# Nanobody design against a formamidopyrimidine-DNA glycosylase domain

The target is a formamidopyrimidine-DNA glycosylase catalytic domain-containing protein from Chitinophagales.

Target sequence: MPEGPSILHLRSELLPFKNKIVKKAGGYGPMPTKWINGKRLLDISTWGKHLLLVFPNGTVRVHLGLFGEVIINERKKINRSFFLEFAKDEINGYVVGAEKLKASPEEVYDWRVDILSKDFDADYIKI

Starting nanobody, numbered sequentially: QVQLVESGGGLVQAGGSLRLSCAASGSIFQILVAGWYRQAPGKQRELVAAISVLDRIKYADSVKGRFTISRDNAKNTVYLQMNSLKPGDTAVYYCNLLVRIEKREPEYWGQGTQVTVSS

Modelled complex:
Amino acid sequence: MPEGPSILHLRSELLPFKNKIVKKAGGYGPMPTKWINGKRLLDISTWGKHLLLVFPNGTVRVHLGLFGEVIINERKKINRSFFLEFAKDEINGYVVGAEKLKASPEEVYDWRVDILSKDFDADYIKI
Amino acid sequence: QVQLVESGGGLVQAGGSLRLSCAASGSIFQILVAGWYRQAPGKQRELVAAISVLDRIKYADSVKGRFTISRDNAKNTVYLQMNSLKPGDTAVYYCNLLVRIEKREPEYWGQGTQVTVSS
Repeated sequence: MPEGPSILHLRSELLPFKNKIVKKAGGYGPMPTKWINGKRLLDISTWGKHLLLVFPNGTVRVHLGLFGEVIINERKKINRSFFLEFAKDEINGYVVGAEKLKASPEEVYDWRVDILSKDFDADYIKI
Repeated sequence: QVQLVESGGGLVQAGGSLRLSCAASGSIFQILVAGWYRQAPGKQRELVAAISVLDRIKYADSVKGRFTISRDNAKNTVYLQMNSLKPGDTAVYYCNLLVRIEKREPEYWGQGTQVTVSS
């Protein structure tokens, strides 16, 4: 149900943040975020209905689900699920899931291949 | 700790109506997303309707125009009004809530309520 075309547009809006240093990551979601602080955002890619934020020490997989939004330099009147704050800008996720994938490039590549094997879209709110 | 109490299911003739309720008990700060899912025997669980904290709503194509999702934030309760029921709507219906409690966003599922539509 969440659709790939909207995630590709989101990636394009986030490309200006490539190679910038995250000053602080956080949010009310369950993923610990301290490992992101001080790290350079190396790449932004998509796979299926997922946004991938690549850091030297891990990759954050973000999924928007049915109602997720990622917006730049703007805050809504609810708490952020996940956010990245840079020197002068911020990326704010609302009603999104975020999780850490292991750091290796091979693991990220293998995950992309596994998604093509189907079960990717079986979930509702959580994946 | 949060518990979901579903009610309103049962047996109804085709063309009839039912209203499902899902009440969340316990201390929650906010319901971020509420949804109704259904599963018929031998089929995968499918989304029926969902509503967000910002009142955005989504329906499965098969129920559009017949089902209405709504919520009562004061009671932490979500409803599914099901009109013009068809035998194909027969399934176990599950409530699903994504909630915000303090610094967590946990997800909860109800145990399901049977809806049976006879012809």

All structures and outcomes here are computed predictions, not measurements.

## Round 1

Problem: Binder Val53 in CDR2 rests against target Ile78. Arg100 in CDR3 contacts target Tyr28 and Asn79, hydrogen-bonding to the latter's backbone. What does V53Y + R100Q do?

Solution: The modelled interaction gets stronger, and this becomes the incumbent. Tyr53 spans target Ile78 and Val95, while Gln100 keeps arginine's contacts and adds a hydrogen bond to Asn79's side chain. The pose shifts, costing framework contacts with target Tyr124 and Leu66. Broader hydrophobic coverage, amide pairing or both could explain the gain.

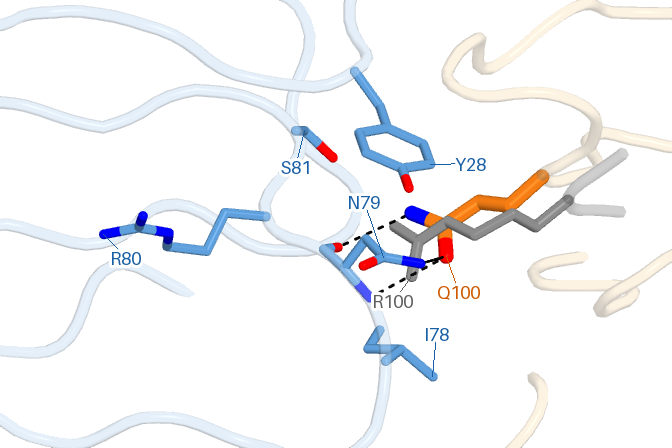
R100Q near target Tyr28 and Asn79, with the old side chain gray, the new one orange and target residues blue. Dashes in these pictures mark polar contacts in a single prediction; the discussion ignores those that don't recur across predictions.

## Round 2

Problem: In CDR3, binder Glu102 and Glu107 have no steady partner. Glu105 lies against target Tyr28 and Ser81, hydrogen-bonding to the former's backbone and the latter's side chain. How does E102G + E105Q + E107D fare?

Solution: It ranks worse and is dropped. Gln105 trades the Ser81 hydrogen bond for one to target Asn79's backbone, which binder Gln100 loses. Gly102 grazes target Tyr28, and Asp107 stays free. The rearranged bonds or glycine's flexibility may be responsible.

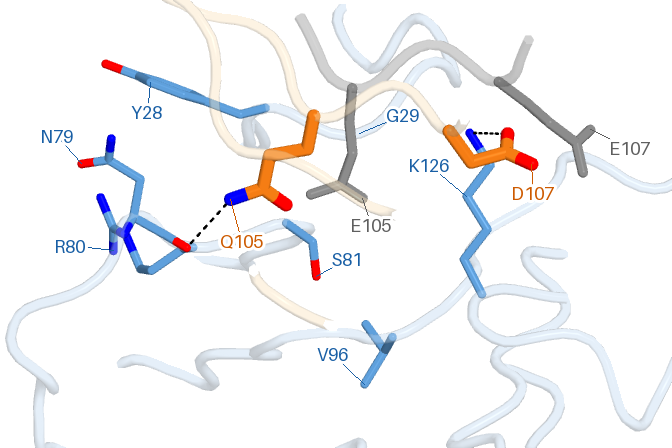
E105Q and E107D with target Tyr28, Asn79 and Ser81.

## Round 3

Problem: Binder Tyr53 covers target Ile78 and Val95, Ile57 in CDR2 brushes target Phe67, and Lys103 in CDR3 leans on target Tyr28. What follows from Y53Q + I57W + K103M?

Solution: The variant falls far behind in the prediction, with no reliable placement on the target. Polar glutamine plausibly suits the hydrophobic patch poorly, though any of the replacements could be at fault.

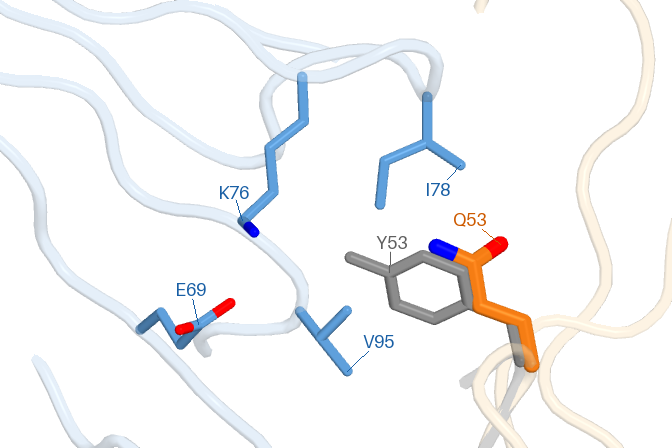
Y53Q laid onto the earlier pose, near target Ile78 and Val95.

## Round 4

Problem: Binder Gln30 in CDR1 skims target Ile78, while Leu54 in CDR2 and Glu107 lack steady contacts. Does Q30E + L54D + E107D help or hurt?

Solution: Predicted affinity rises, and all three replacements join the incumbent. Glu30 settles against target Ile78, and binder Arg56 gains a hydrogen bond to target Phe67's backbone. These gains may outweigh Lys103 loosening from target Tyr28 and Asp54 sitting near the similarly charged target Glu69. Asp107 still has no partner.

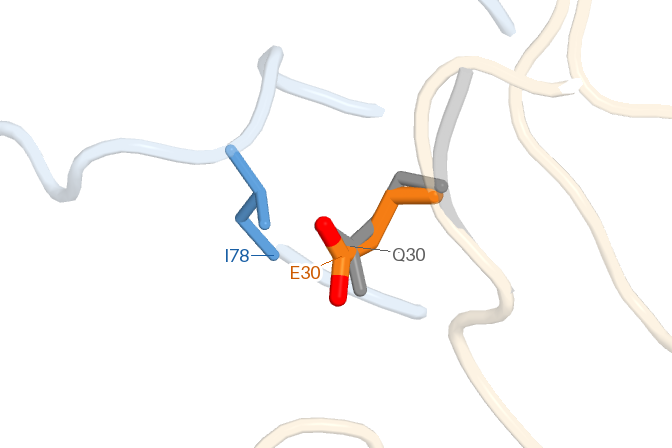
Q30E beside target Ile78.

## Round 5

Problem: Binder Ser52 in CDR2 sits against target Phe67, which Ile57 only brushes. What happens with S52M + I57M?

Solution: By the model, this variant is far less likely to bind, and its position is uncertain. The incumbent stays. Methionine often suits aromatic neighbours, but it may not fit where serine did.

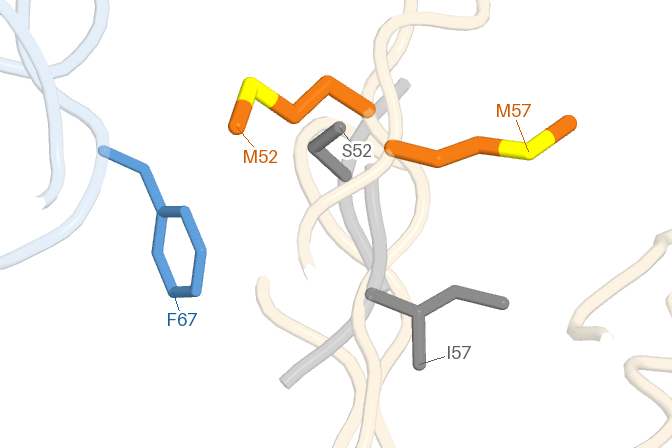
S52M and I57M near target Phe67.

## Round 6

Problem: Binder Ala50 in CDR2 also meets target Phe67, more closely than Ile57 does. How does A50R + I57K compare?

Solution: It ranks far worse and is discarded. Arg50 still contacts Phe67 and Lys57 still skims it, so the contacts explain little. Long, charged side chains may be costly beside this hydrophobic ring.

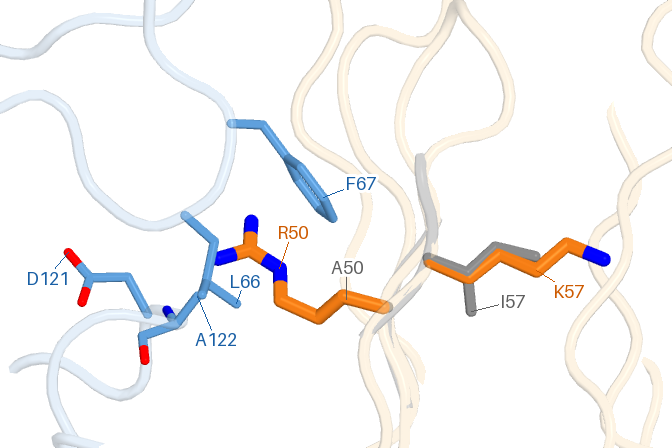
A50R and I57K near target Leu66 and Phe67, with the old binder laid onto the new pose.

## Round 7

Problem: Binder Tyr53 spans target Ile78 and Val95, and Lys103 now only grazes target Tyr28. What does Y53V + K103R bring?

Solution: Predicted affinity falls, so the incumbent remains. Val53 keeps Ile78 but loses Val95, while Arg103 touches as lightly as lysine did. Binder Asp54 gains a salt bridge with target Lys76, which apparently cannot make up for the missing ring.

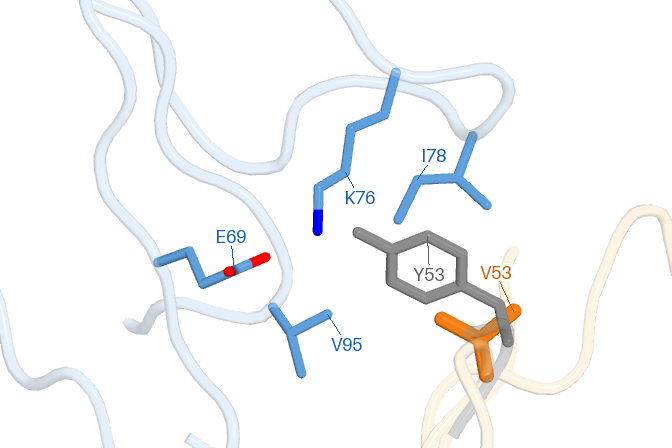
Y53V with target Lys76, Ile78 and Val95.

## Round 8

Problem: Binder Arg104 in CDR3 skims target Tyr28, and Glu105 hydrogen-bonds with target Ser81 and Tyr28's backbone. Where does R104V + E105L land?

Solution: It comes out behind in the prediction and is set aside. Val104 still skims Tyr28. Leu105 contacts target Tyr28, Ser81 and Ile127 but loses glutamate's hydrogen bonds, and the shift pulls binder Leu32 and Tyr53 off target Val95. New contacts elsewhere seem not to compensate.

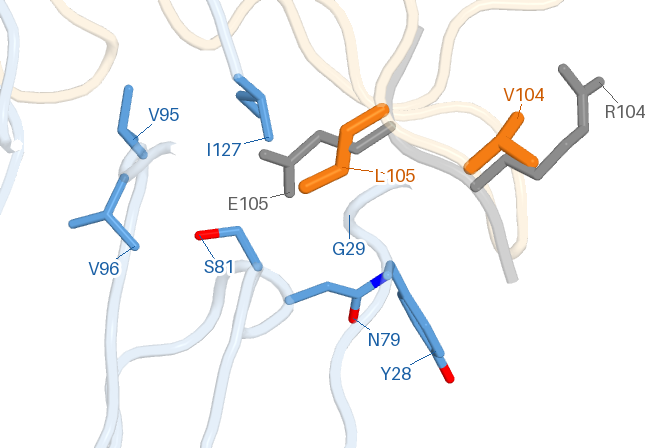
E105L and R104V with target Tyr28, Ser81 and Ile127.

## Round 9

Problem: Binder Phe29 in CDR1 lightly touches target Lys77 and Asn79, and Ser52 adjoins target Phe67. What is the effect of F29N + S52P?

Solution: The variant ranks far worse, finds no dependable pose and is dropped. Proline may distort CDR2, or removing phenylalanine may unsettle CDR1.

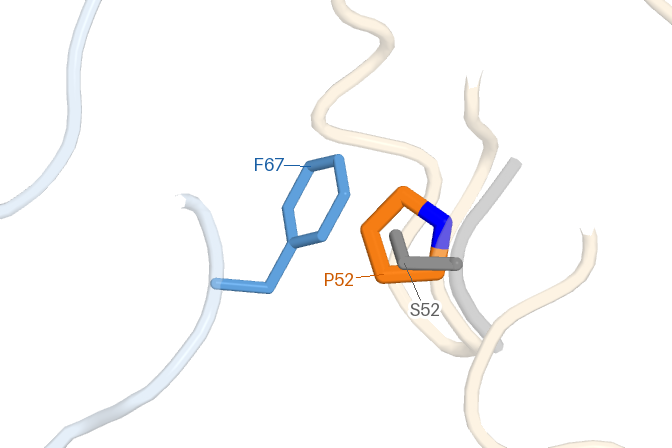
S52P beside target Phe67.

## Round 10

Problem: Binder Arg104 brushes target Tyr28, while Glu105 bonds to that residue's backbone and to target Ser81. What about R104E + E105Q?

Solution: Predicted affinity is about unchanged, and the incumbent stays. Glu104 still brushes Tyr28. Gln105 keeps the Tyr28 backbone bond and swaps Ser81's hydrogen bond for one to target Asn79's backbone. Position 105 therefore may not need a charge, unless Glu104 offsets its loss.

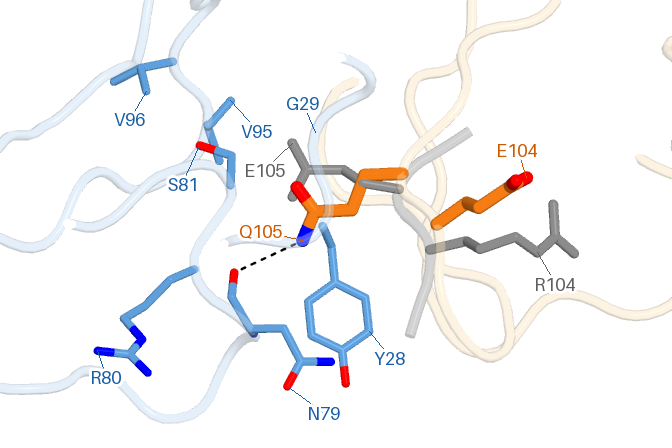
E105Q and R104E with target Tyr28, Asn79 and Ser81.

## Round 11

Problem: Binder Gln100 hydrogen-bonds to target Asn79, Lys103 grazes target Tyr28, and Glu105 bonds with Tyr28 and Ser81. How does Q100R + K103R + E105R perform?

Solution: The modelled interaction gets much weaker, and the changes are discarded. Arg100 loses Asn79, and Arg105 loses Ser81 and the Tyr28 backbone bond. Arg103 bonds to the backbones of target Gly27 and Gly29, and Arg105 to that of Val96, but these seem poor substitutes for the original network.

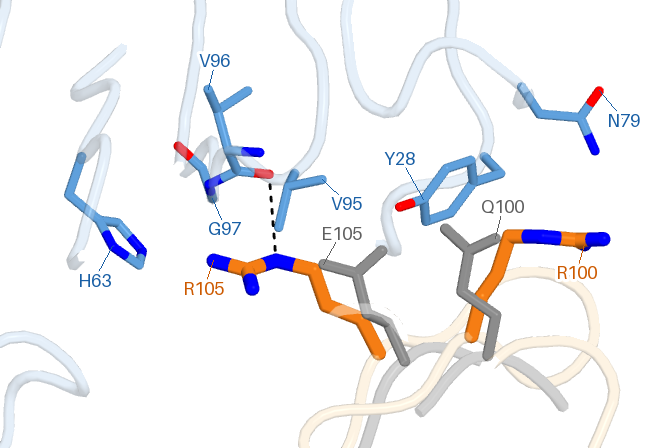
E105R and Q100R near target Tyr28, Asn79 and Val96, with the old binder laid onto the new pose.

## Round 12

Problem: Binder Tyr53 lies on target Ile78 and Val95, and Glu105 on target Tyr28 and Ser81. What results from Y53V + E105Q?

Solution: The pair is less likely to bind, by the model, and is not kept. Val53 holds only Ile78, Gln105 moves to target Pro30, and binder Glu30 and Leu32 lose their hold on the Ile78 patch. Since round 10 tolerates Gln105, losing tyrosine is the likelier cause.

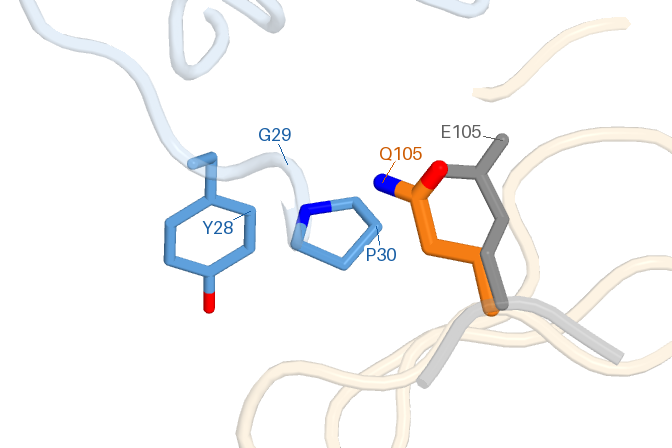
E105Q near target Tyr28 and Pro30, with the old binder laid onto the new pose.

## Round 13

Problem: Binder Ile51 in CDR2 hardly reaches target Phe67, while Tyr53 covers target Ile78 and Val95. What does I51W + Y53I do?

Solution: Predicted affinity falls sharply, leaving the incumbent in place. Trp51 adds no real contact, Ile53 misses Val95, and binder Glu30 and Leu32 leave Ile78. Hydrophobicity alone seems insufficient at 53, and tryptophan may strain the nanobody's fold.

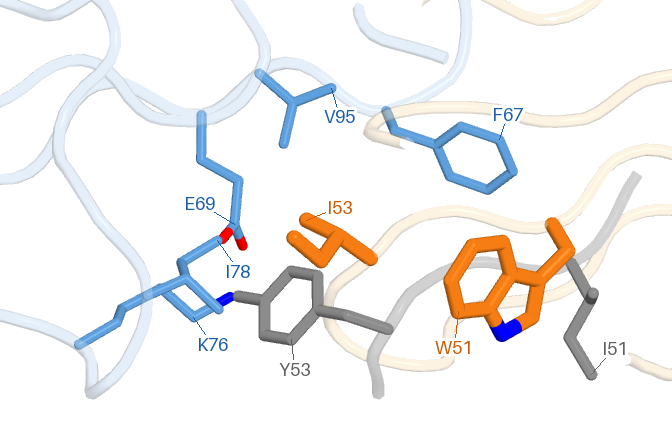
Y53I and I51W with target Phe67, Ile78 and Val95.

## Round 14

Problem: Binder Tyr53 contacts target Ile78 and Val95, Glu105 contacts target Tyr28 and Ser81, and Asp107 is free. How does Y53V + E105Q + D107R rank?

Solution: It ranks worse and is dropped. As in round 12, Val53 loses Val95 and Gln105 slides to target Pro30. Arg107 merely grazes target Ile125, suggesting that reversing this charge matters little.

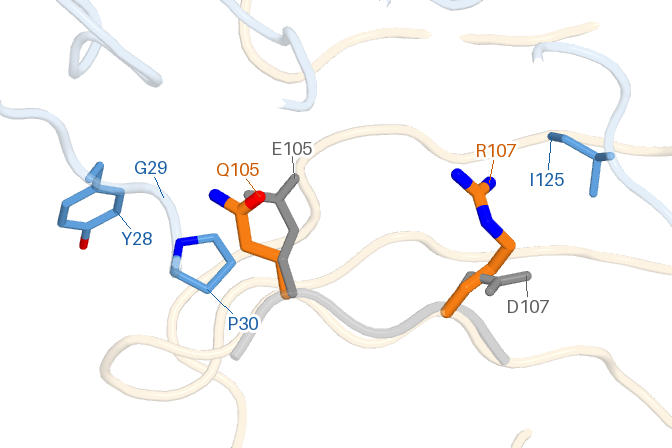
E105Q and D107R near target Pro30 and Ile125, with the old binder laid onto the new pose.

## Round 15

Problem: Binder Ser52 meets target Phe67, Ile51 skims it, and Ile101 in CDR3 skims target Tyr28. What comes of I51L + S52D + I101V?

Solution: The variant comes out far behind in the prediction and is not kept. Leu51 and Asp52 retain the old contacts, and Val101 drifts out of reach. These small differences explain little, but placing a carboxylate against an aromatic ring could be costly.

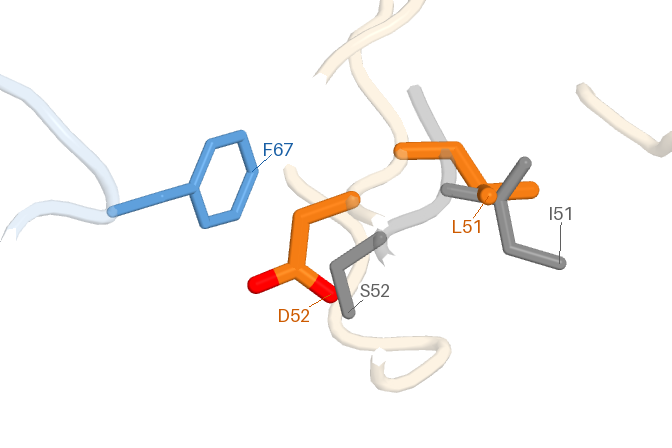
S52D and I51L beside target Phe67.

## Round 16

Problem: Binder Ser52 touches target Phe67, and Tyr53 touches target Ile78 and Val95. What is expected from S52T + Y53G?

Solution: The modelled interaction gets much weaker, so the incumbent holds. Thr52 keeps Phe67, but Gly53 has no steady partner, and binder Glu30 leaves Ile78. Uncovering the hydrophobic patch probably hurts, and threonine's extra bulk may contribute.

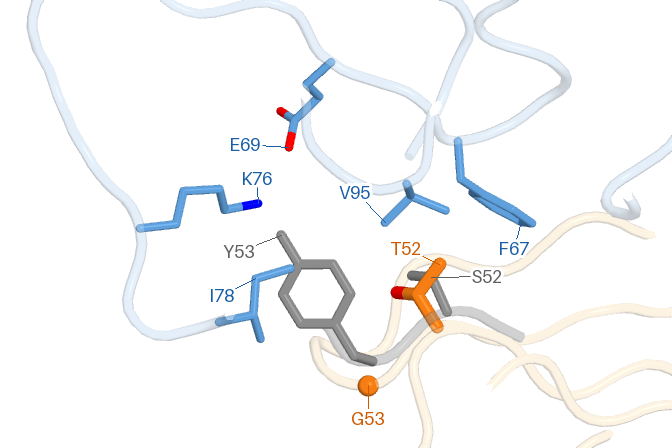
Y53G and S52T with target Phe67, Ile78 and Val95.

## Round 17

Problem: With binder Ser52 on target Phe67 and Tyr53 on target Ile78 and Val95, how does S52V + Y53M fare?

Solution: It is far less likely to bind, by the model, and is dropped. No trustworthy arrangement emerges. Branched valine may crowd position 52, and flexible methionine may be a poor stand-in for a flat ring.

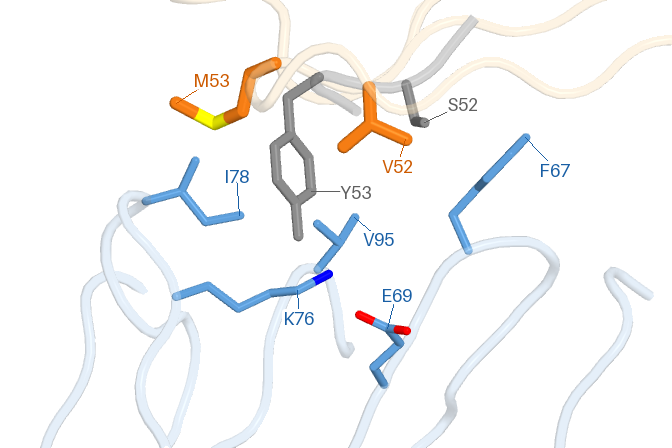
Y53M and S52V with target Phe67, Ile78 and Val95.

## Round 18

Problem: Binder Tyr53 covers target Ile78 and Val95. In CDR3, Leu98 grazes target Val95 and Arg104 grazes target Tyr28. What does Y53N + L98G + R104K change?

Solution: Predicted affinity falls steeply, and the incumbent stays. Asn53 only skims the patch, which binder Glu30 and Leu32 also leave. Gly98 brushes target Ile127, and Lys104 loses contact. Asparagine is probably too small and polar here, and glycine may loosen CDR3.

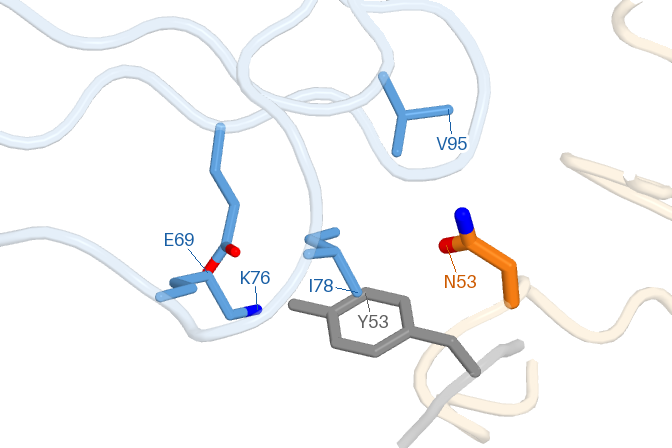
Y53N near target Ile78 and Val95.

## What this target wants

The best design is the incumbent from round 4, carrying Q30E + V53Y + L54D + R100Q + E107D. It ranks far better than the start, and its interface is predicted with confidence.

Final sequence: QVQLVESGGGLVQAGGSLRLSCAASGSIFEILVAGWYRQAPGKQRELVAAISYDDRIKYADSVKGRFTISRDNAKNTVYLQMNSLKPGDTAVYYCNLLVQIEKREPDYWGQGTQVTVSS

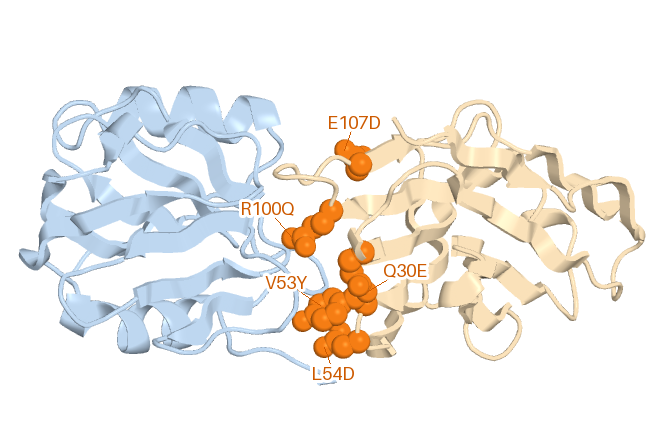
The final complex, with the target pale blue, the binder pale orange and side chains that differ from the start as orange spheres.

The predictions favor tyrosine at binder position 53, covering target Ile78 and Val95 together with Leu32, while Glu30 also rests on Ile78. Every variant that removes this ring ranks worse, though each carries other changes.

Around target Phe67, they favor keeping the compact binder residues Val33, Ala50 and Ser52. Nearby, binder Arg56 bonds to Phe67's backbone and forms a salt bridge with target Glu69, and Lys58 lies against target Leu66. In CDR3, they favor polar partners for target Tyr28, Asn79 and Ser81: glutamine at 100 and glutamate at 105, where glutamine is sometimes tolerated.

The predictions argue against replacing binder Ser52 or Ile57, putting a long charged residue at 50, or loading CDR3 with arginines, although these changes are only tested in combination. They also give no reason to chase the salt bridge between binder Asp54 and target Lys76, which appears only in variants that rank worse.